# Reading a nanobody interface with a DUF1292 protein

The target is a DUF1292 domain-containing protein from Eubacteriales, possibly a single domain of it.

Target sequence: MEEGTVVYYLDEDAVHSGRVIDVTPENGGFTFSIDSYGACEGPYVIASGQIGKTVFFSEKEAEDRLGI

Starting nanobody: QVQLVETGGGLVQAGGSLRLSCAASGRTFSDYVMAWFRQAPGTEREFVALILGRGKAYYADSVKGRFVISRDNDKNMAYLQMNSLKSEDTAIYYCGAVNFDDLYLGPNPRNYDYWGQGTQVTVSS

Structure prediction before any mutation:
Amino acid sequence: MEEGTVVYYLDEDAVHSGRVIDVTPENGGFTFSIDSYGACEGPYVIASGQIGKTVFFSEKEAEDRLGI
Amino acid sequence: QVQLVETGGGLVQAGGSLRLSCAASGRTFSDYVMAWFRQAPGTEREFVALILGRGKAYYADSVKGRFVISRDNDKNMAYLQMNSLKSEDTAIYYCGAVNFDDLYLGPNPRNYDYWGQGTQVTVSS
Repeated sequence: MEEGTVVYYLDEDAVHSGRVIDVTPENGGFTFSIDSYGACEGPYVIASGQIGKTVFFSEKEAEDRLGI
Repeated sequence: QVQLVETGGGLVQAGGSLRLSCAASGRTFSDYVMAWFRQAPGTEREFVALILGRGKAYYADSVKGRFVISRDNDKNMAYLQMNSLKSEDTAIYYCGAVNFDDLYLGPNPRNYDYWGQGTQVTVSS
């Protein structure tokens, strides 16, 4: 995962987007933050295990996960 | 499975300092992300700071430069050093915890599974 990558994430039953920042190694993976663009105060902090669950690289994947 | 107890709250003058402590029960404290939130009457619980197991810390903009979160994994403790206190810092302060694998939206209180009872901080002008 590269800083500046656009990701799509699920919050409060909606799809949001932002850019990956602050990629940090941690035991069992890494964390990254998302530039929040007004979704909440300060950057999100997300464990790498959330990729494919609540965070996606395409908007369609996020929309599909949110539910039909 | 994890119990959290906050201490260190009290009354302090504006410009003063106060240190909060959060004692955690249970094994594997270092696997938990620890956070402080605060809530004033009539408001939602507001993010203050969080700290990862290896010590990387994140802060709300409103406290950046004034508050310092820290942890002692050997003692199962998290701390919040509050400096240059303002009247708007008056609130009940809560310690929260979530397993690292479940960290999703660190500043969001919904992300935390365990909470302490809270400790009152009152800043007089």

Numbering runs sequentially along each chain, without an antibody scheme. All structures and binding outcomes here are computed predictions, not measurements.

The nanobody's CDR2 faces the target's D22 to N27 loop, where binder K56 and R54 form salt bridges with D22 and E26. CDR3 lies along target Y44 to Q50, with a backbone hydrogen bond from binder L103 to target A47, while binder R110 pairs with target D11.

Each design makes changes to the template, the best binder so far, and is compared with it.

## Design 1

Problem: What does L50D/R110S do to the starting nanobody?

Solution: It is expected to reduce affinity. No reliable bound arrangement emerges, so the new contacts are unknown. Binder L50 only grazes target V45, but aspartate would put a charge beside that hydrophobic side chain. Serine cannot reproduce R110's salt bridge with target D11. Either could contribute.

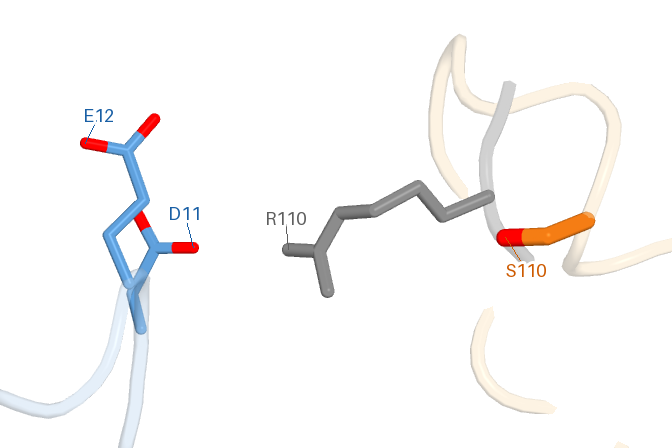
R110S near target D11 and E12, with the old side chain gray, the new one orange and target residues blue. Only one of the repeated predictions is pictured each time, with dashes for its possible hydrogen bonds; the text follows the consensus of the predictions, so the two can differ.

## Design 2

Problem: How does K56R/R110I compare with the template?

Solution: Predicted affinity is essentially unchanged, and the template stays. Binder R56 keeps lysine's hydrogen bond and packing with target T24 but loses the D22 salt bridge. I110 gives up target D11, while binder Y104 gains a backbone hydrogen bond to target Y37. R110 thus appears dispensable, making L50D the likelier problem in design 1.

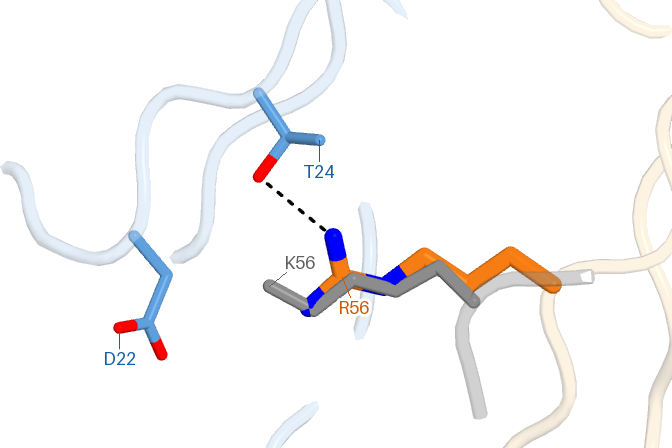
K56R beside target D22 and T24.

## Design 3

Problem: What follows from L105V/N108S in CDR3?

Solution: The modelled interface holds level, so neither change is kept. The smaller valine still rests against target Y44, and neither asparagine nor serine at binder 108 makes a lasting contact. A new hydrogen bond from binder R54 to target N27 brings no evident benefit.

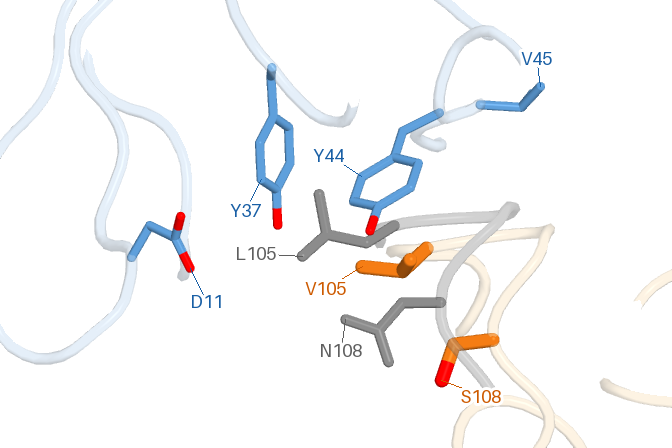
L105V/N108S with target D11, Y37, Y44 and V45.

## Design 4

Problem: Does N99R/D102N alter predicted binding?

Solution: Not appreciably, and the template stands. Binder 99 has no consistent target partner before or after, and 102 only brushes target Q50 either way. Making the binder more positive seems to achieve little when no new charge pair forms.

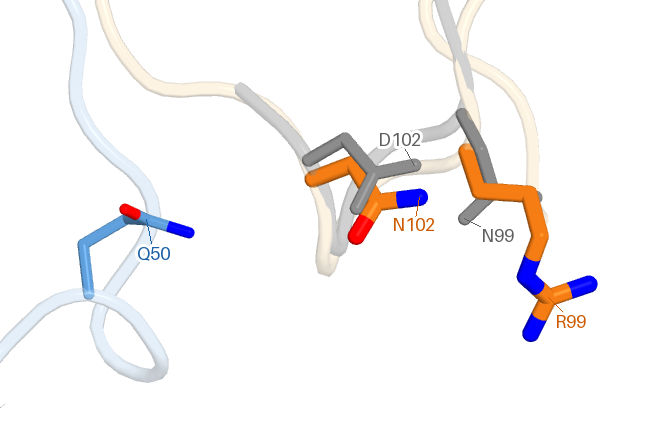
N99R/D102N with target Q50.

## Design 5

Problem: What is the effect of F100W/P107I?

Solution: Expected affinity stays about the same, and the pair is set aside. Tryptophan adds target G29 to phenylalanine's partners E26, T31 and A47. Isoleucine extends from target Y44 to G42 and P43. However, binder R54 loses its backbone hydrogen bond and packing with target E26, and binder K56 its hydrogen bond to target T24. Gains and losses may cancel.

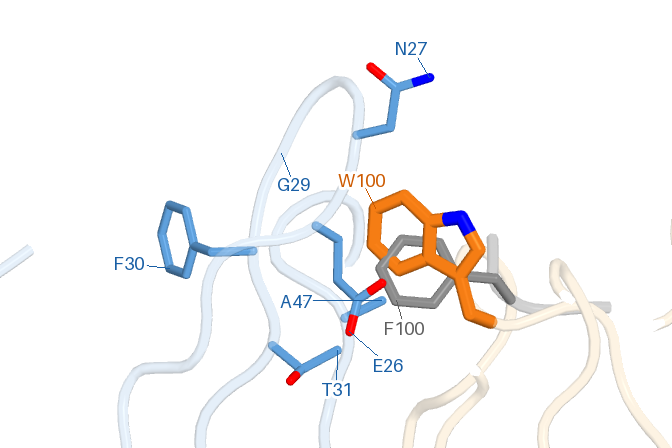
F100W among target E26, G29, T31 and A47.

## Design 6

Problem: How does the nanobody respond to Y104F/P107L?

Solution: The modelled interface improves, and this becomes the template. Without the hydroxyl, binder 104 reaches beyond target Q50 to I46 and T54. Leucine at 107 supplies the backbone NH that proline lacks, and now hydrogen-bonds to the backbone of target P43 while contacting P43 and Y44.

Binder L105 also gains a backbone bond with target V45, and both L103 and L105 meet target I46. Closer pairing of CDR3 with this strand plausibly outweighs the lost backbone bond from binder R54 to target E26.

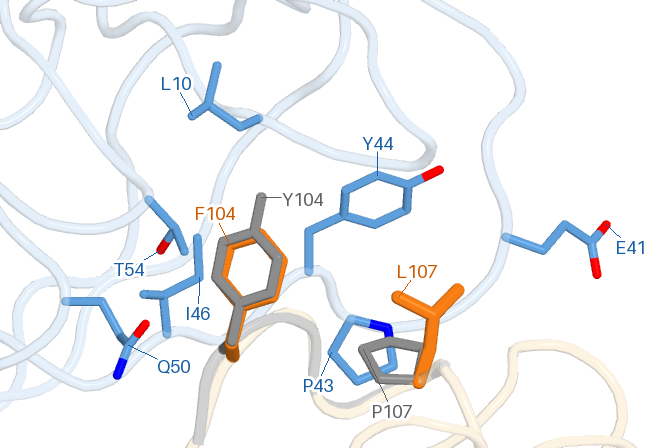
Y104F/P107L with target P43, Y44, I46, Q50 and T54.

## Design 7

Problem: What happens with R54K/G106A?

Solution: The pair is expected to reduce affinity and is dropped. Lysine preserves arginine's packing against target E26 and N27. Alanine, however, loses the backbone hydrogen bond between binder G106 and target V45, and binder L50, L52 and Y58 each shed packing. Glycine may permit a backbone shape or close approach that a methyl group hinders.

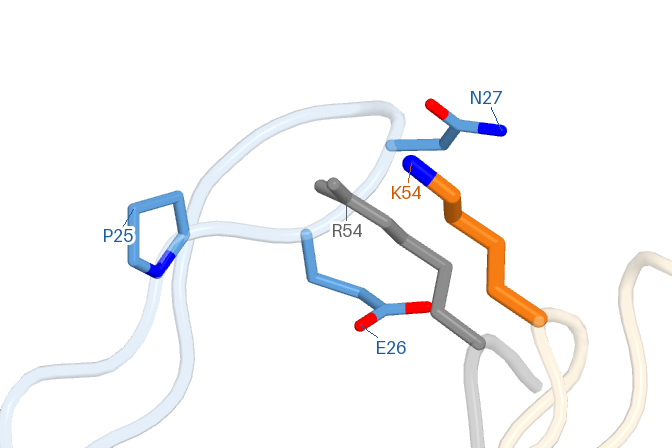
R54K beside target P25, E26 and N27.

## Design 8

Problem: Where does R54W/F100T leave the interface?

Solution: The modelled interface deteriorates, so the template is retained. Binder F100 covers target E26, T31 and A47, whereas threonine scarcely reaches E26 and A47. Tryptophan at 54 lies against target P25 and E26. Binder G53 gains a backbone bond to E26, but binder L52 loses contact with it. Removing the ring at 100 is a plausible cause, though not an isolated one.

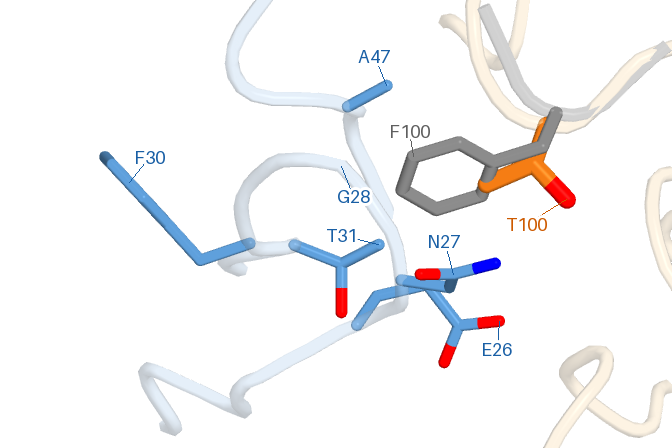
F100T near target E26, T31 and A47.

## Design 9

Problem: How does L52F/L103M fare?

Solution: It is expected to reduce affinity sharply, and is discarded. The model cannot place this binder with confidence. In the template, binder L52 fits against target E26 and T31, while binder L103 contacts target V45 and I46 and bonds to A47's backbone. Both replacements remain hydrophobic, so shape may be the difficulty.

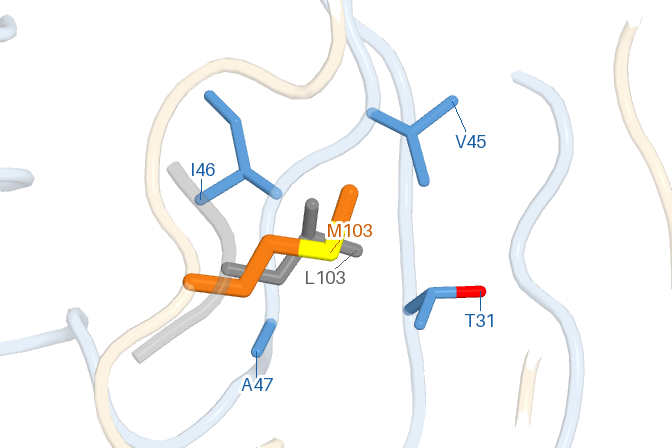
L103M with target T31, V45, I46 and A47.

## Design 10

Problem: What does D101S/L105I do?

Solution: Predicted affinity falls, and the template stays. Binder 101 loses its backbone hydrogen bond to target Q50. Isoleucine at 105 keeps target D11 and Y44 but loses I46 and the backbone bond to V45. Branching near the backbone may disturb that pairing, which the template of design 3 lacked when valine was tolerated.

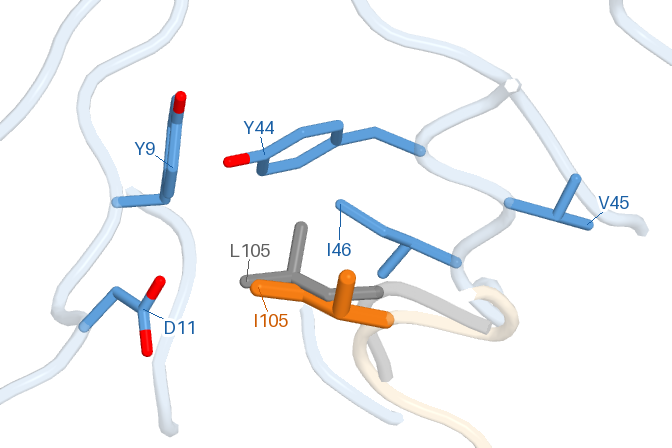
L105I among target D11, Y44, V45 and I46.

## Design 11

Problem: What is the outcome of L52F/D101N?

Solution: The modelled interface deteriorates severely, and the design is dropped. Again, no dependable complex emerges. L52F is shared with design 9, suggesting that a rigid ring crowds the space by target E26 and T31. D101N could also disturb the bond to target Q50, and neither change is tested alone.

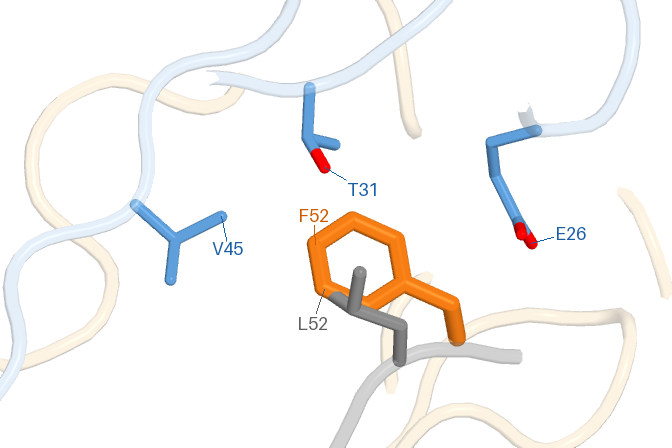
L52F near target E26, T31 and V45.

## Design 12

Problem: How does D101E/F104L affect the template?

Solution: A large loss of affinity is predicted, so neither change is kept. The longer glutamate merely skims target A47 and Q50, without the backbone bond. Leucine retains the ring's partners, target I46, Q50 and T54, but binder L50, L103 and L105 lose packing with target V45, I46 and D11, respectively. CDR3 may sit less snugly, although some new contacts appear and these shifts do not fully explain so large a drop.

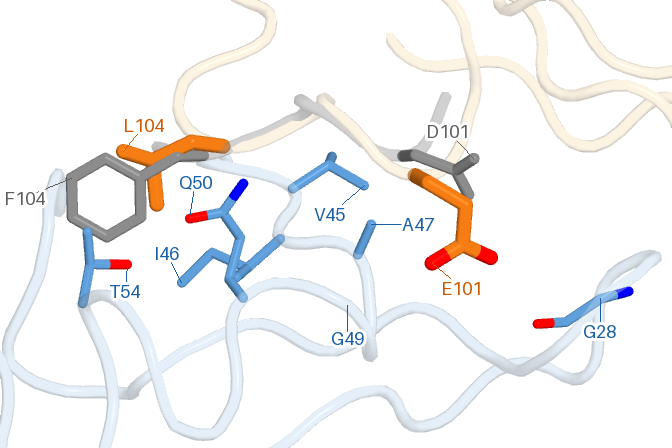
D101E/F104L with target I46, A47, Q50 and T54.

## Design 13

Problem: What comes of F104P/L107G?

Solution: The modelled interface deteriorates markedly, leaving the template in place. Proline at 104 keeps only target Q50. Glycine at 107 retains the backbone bond to target P43 but loses the packing against P43 and Y44. Binder L105 also loses its backbone bond to target V45. Side-chain bulk at these positions probably helps hold the loop against the strand.

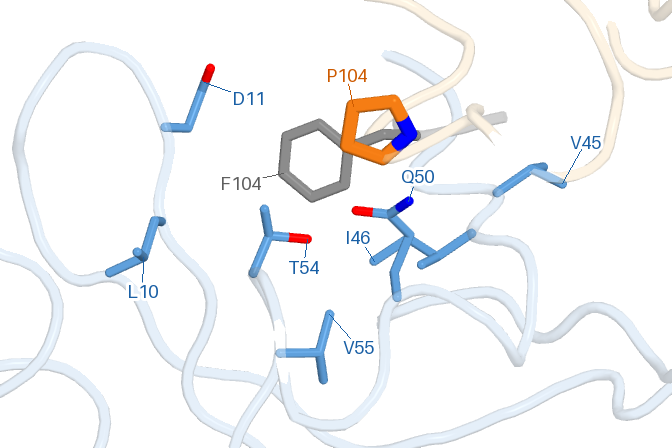
F104P near target I46, Q50 and T54.

## Design 14

Problem: What is predicted for D102N/N108K?

Solution: It is expected to enhance affinity greatly and becomes the template. Binder 108, previously without a steady partner, now forms salt bridges with target D11 and E12. Binder 102 remains marginal to target Q50, and binder F104 adds target V55. Lysine's reach into the acidic loop is the likely main benefit, since D102N appeared in the neutral design 4, though on an earlier template.

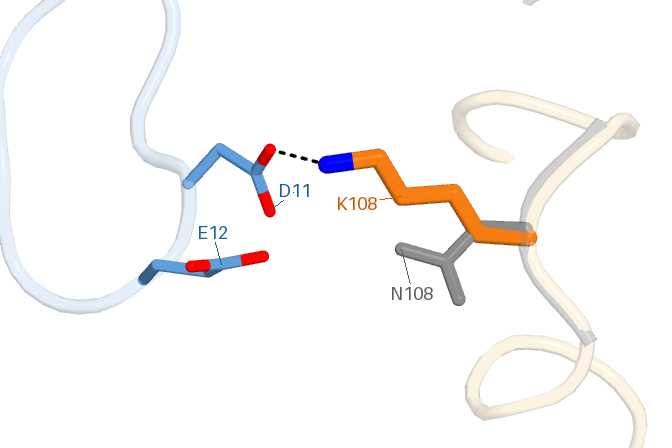
N108K beside target D11 and E12.

## Design 15

Problem: What does R54G/L107F do to the interface?

Solution: The modelled interface improves, and both changes carry forward. Phenylalanine keeps leucine's contacts with target G42, P43 and Y44, preserves the P43 backbone bond and adds E41. Glycine gives up arginine's packing with target E26 and N27, and binder F47, L52 and K56 each lose some packing. The broader ring may more than compensate, although glycine's flexibility could also help.

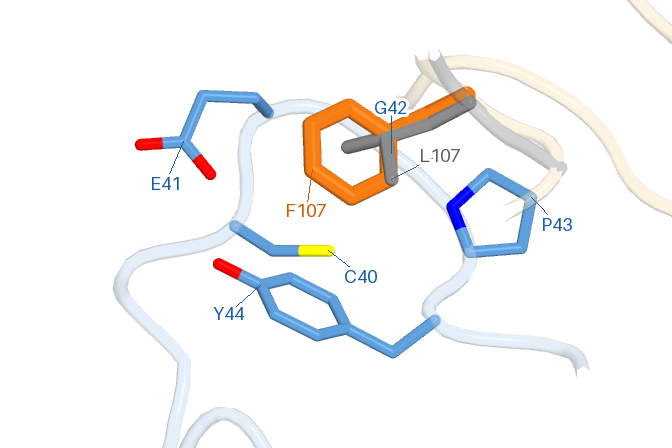
L107F against target E41, G42, P43 and Y44.

## Design 16

Problem: How does F104Y/F107P compare with the template?

Solution: It is expected to reduce affinity substantially and is not kept. Tyrosine hydrogen-bonds to the backbone of target L10 and packs against L10 and V55, while losing Y9. Proline cannot donate the backbone bond to target P43 and loses G42. Binder F47 and Y58 also lose contact with P43. Since tyrosine remains well engaged, proline is the likelier liability.

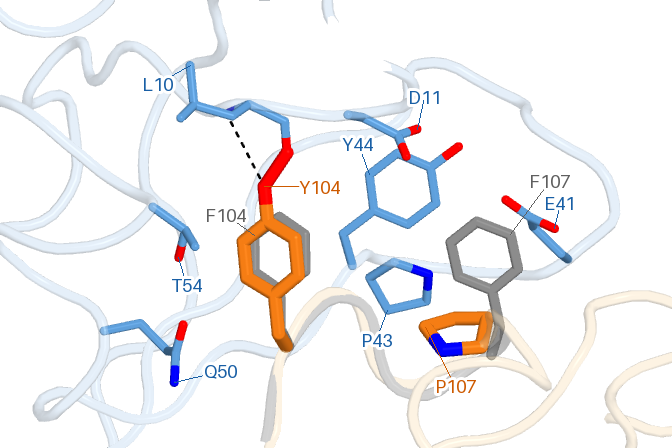
F104Y/F107P with target L10, P43, Y44, Q50 and T54.

## What the predictions favor

The best overall is design 15, carrying R54G/D102N/Y104F/P107F/N108K. It has a confidently modelled interface and is expected to bind far better than the starting nanobody.

Final sequence: QVQLVETGGGLVQAGGSLRLSCAASGRTFSDYVMAWFRQAPGTEREFVALILGGGKAYYADSVKGRFVISRDNDKNMAYLQMNSLKSEDTAIYYCGAVNFDNLFLGFKPRNYDYWGQGTQVTVSS

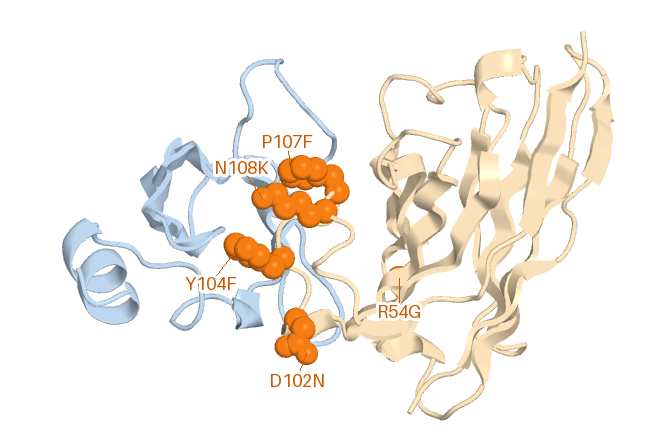
The final complex, with the target pale blue, the binder pale orange and side chains that differ from the start as orange spheres.

The predictions favor a CDR3 paired with the target's backbone, through binder L103 to A47, L105 and G106 to V45, and F107 to P43. Around that pairing, they favor phenylalanines at binder 100, 104 and 107, covering target T31 and A47, I46 and Q50, and E41 to Y44, respectively. Binder D101 keeps the backbone bond to target Q50.

Charge appears most useful where it finds a partner, especially binder K108 at target D11 and E12. Binder K56 and Y58 engage target D22, while leucines at binder 50 and 52 suit target V45 and E26. Binder 54 needs no side chain.

Because changes come in pairs, the cautions are inferences. The models argue against aspartate at binder 50, a ring at 52, smaller side chains at 100 or 104, replacing D101 or G106, isoleucine at 105, and proline or glycine at 107.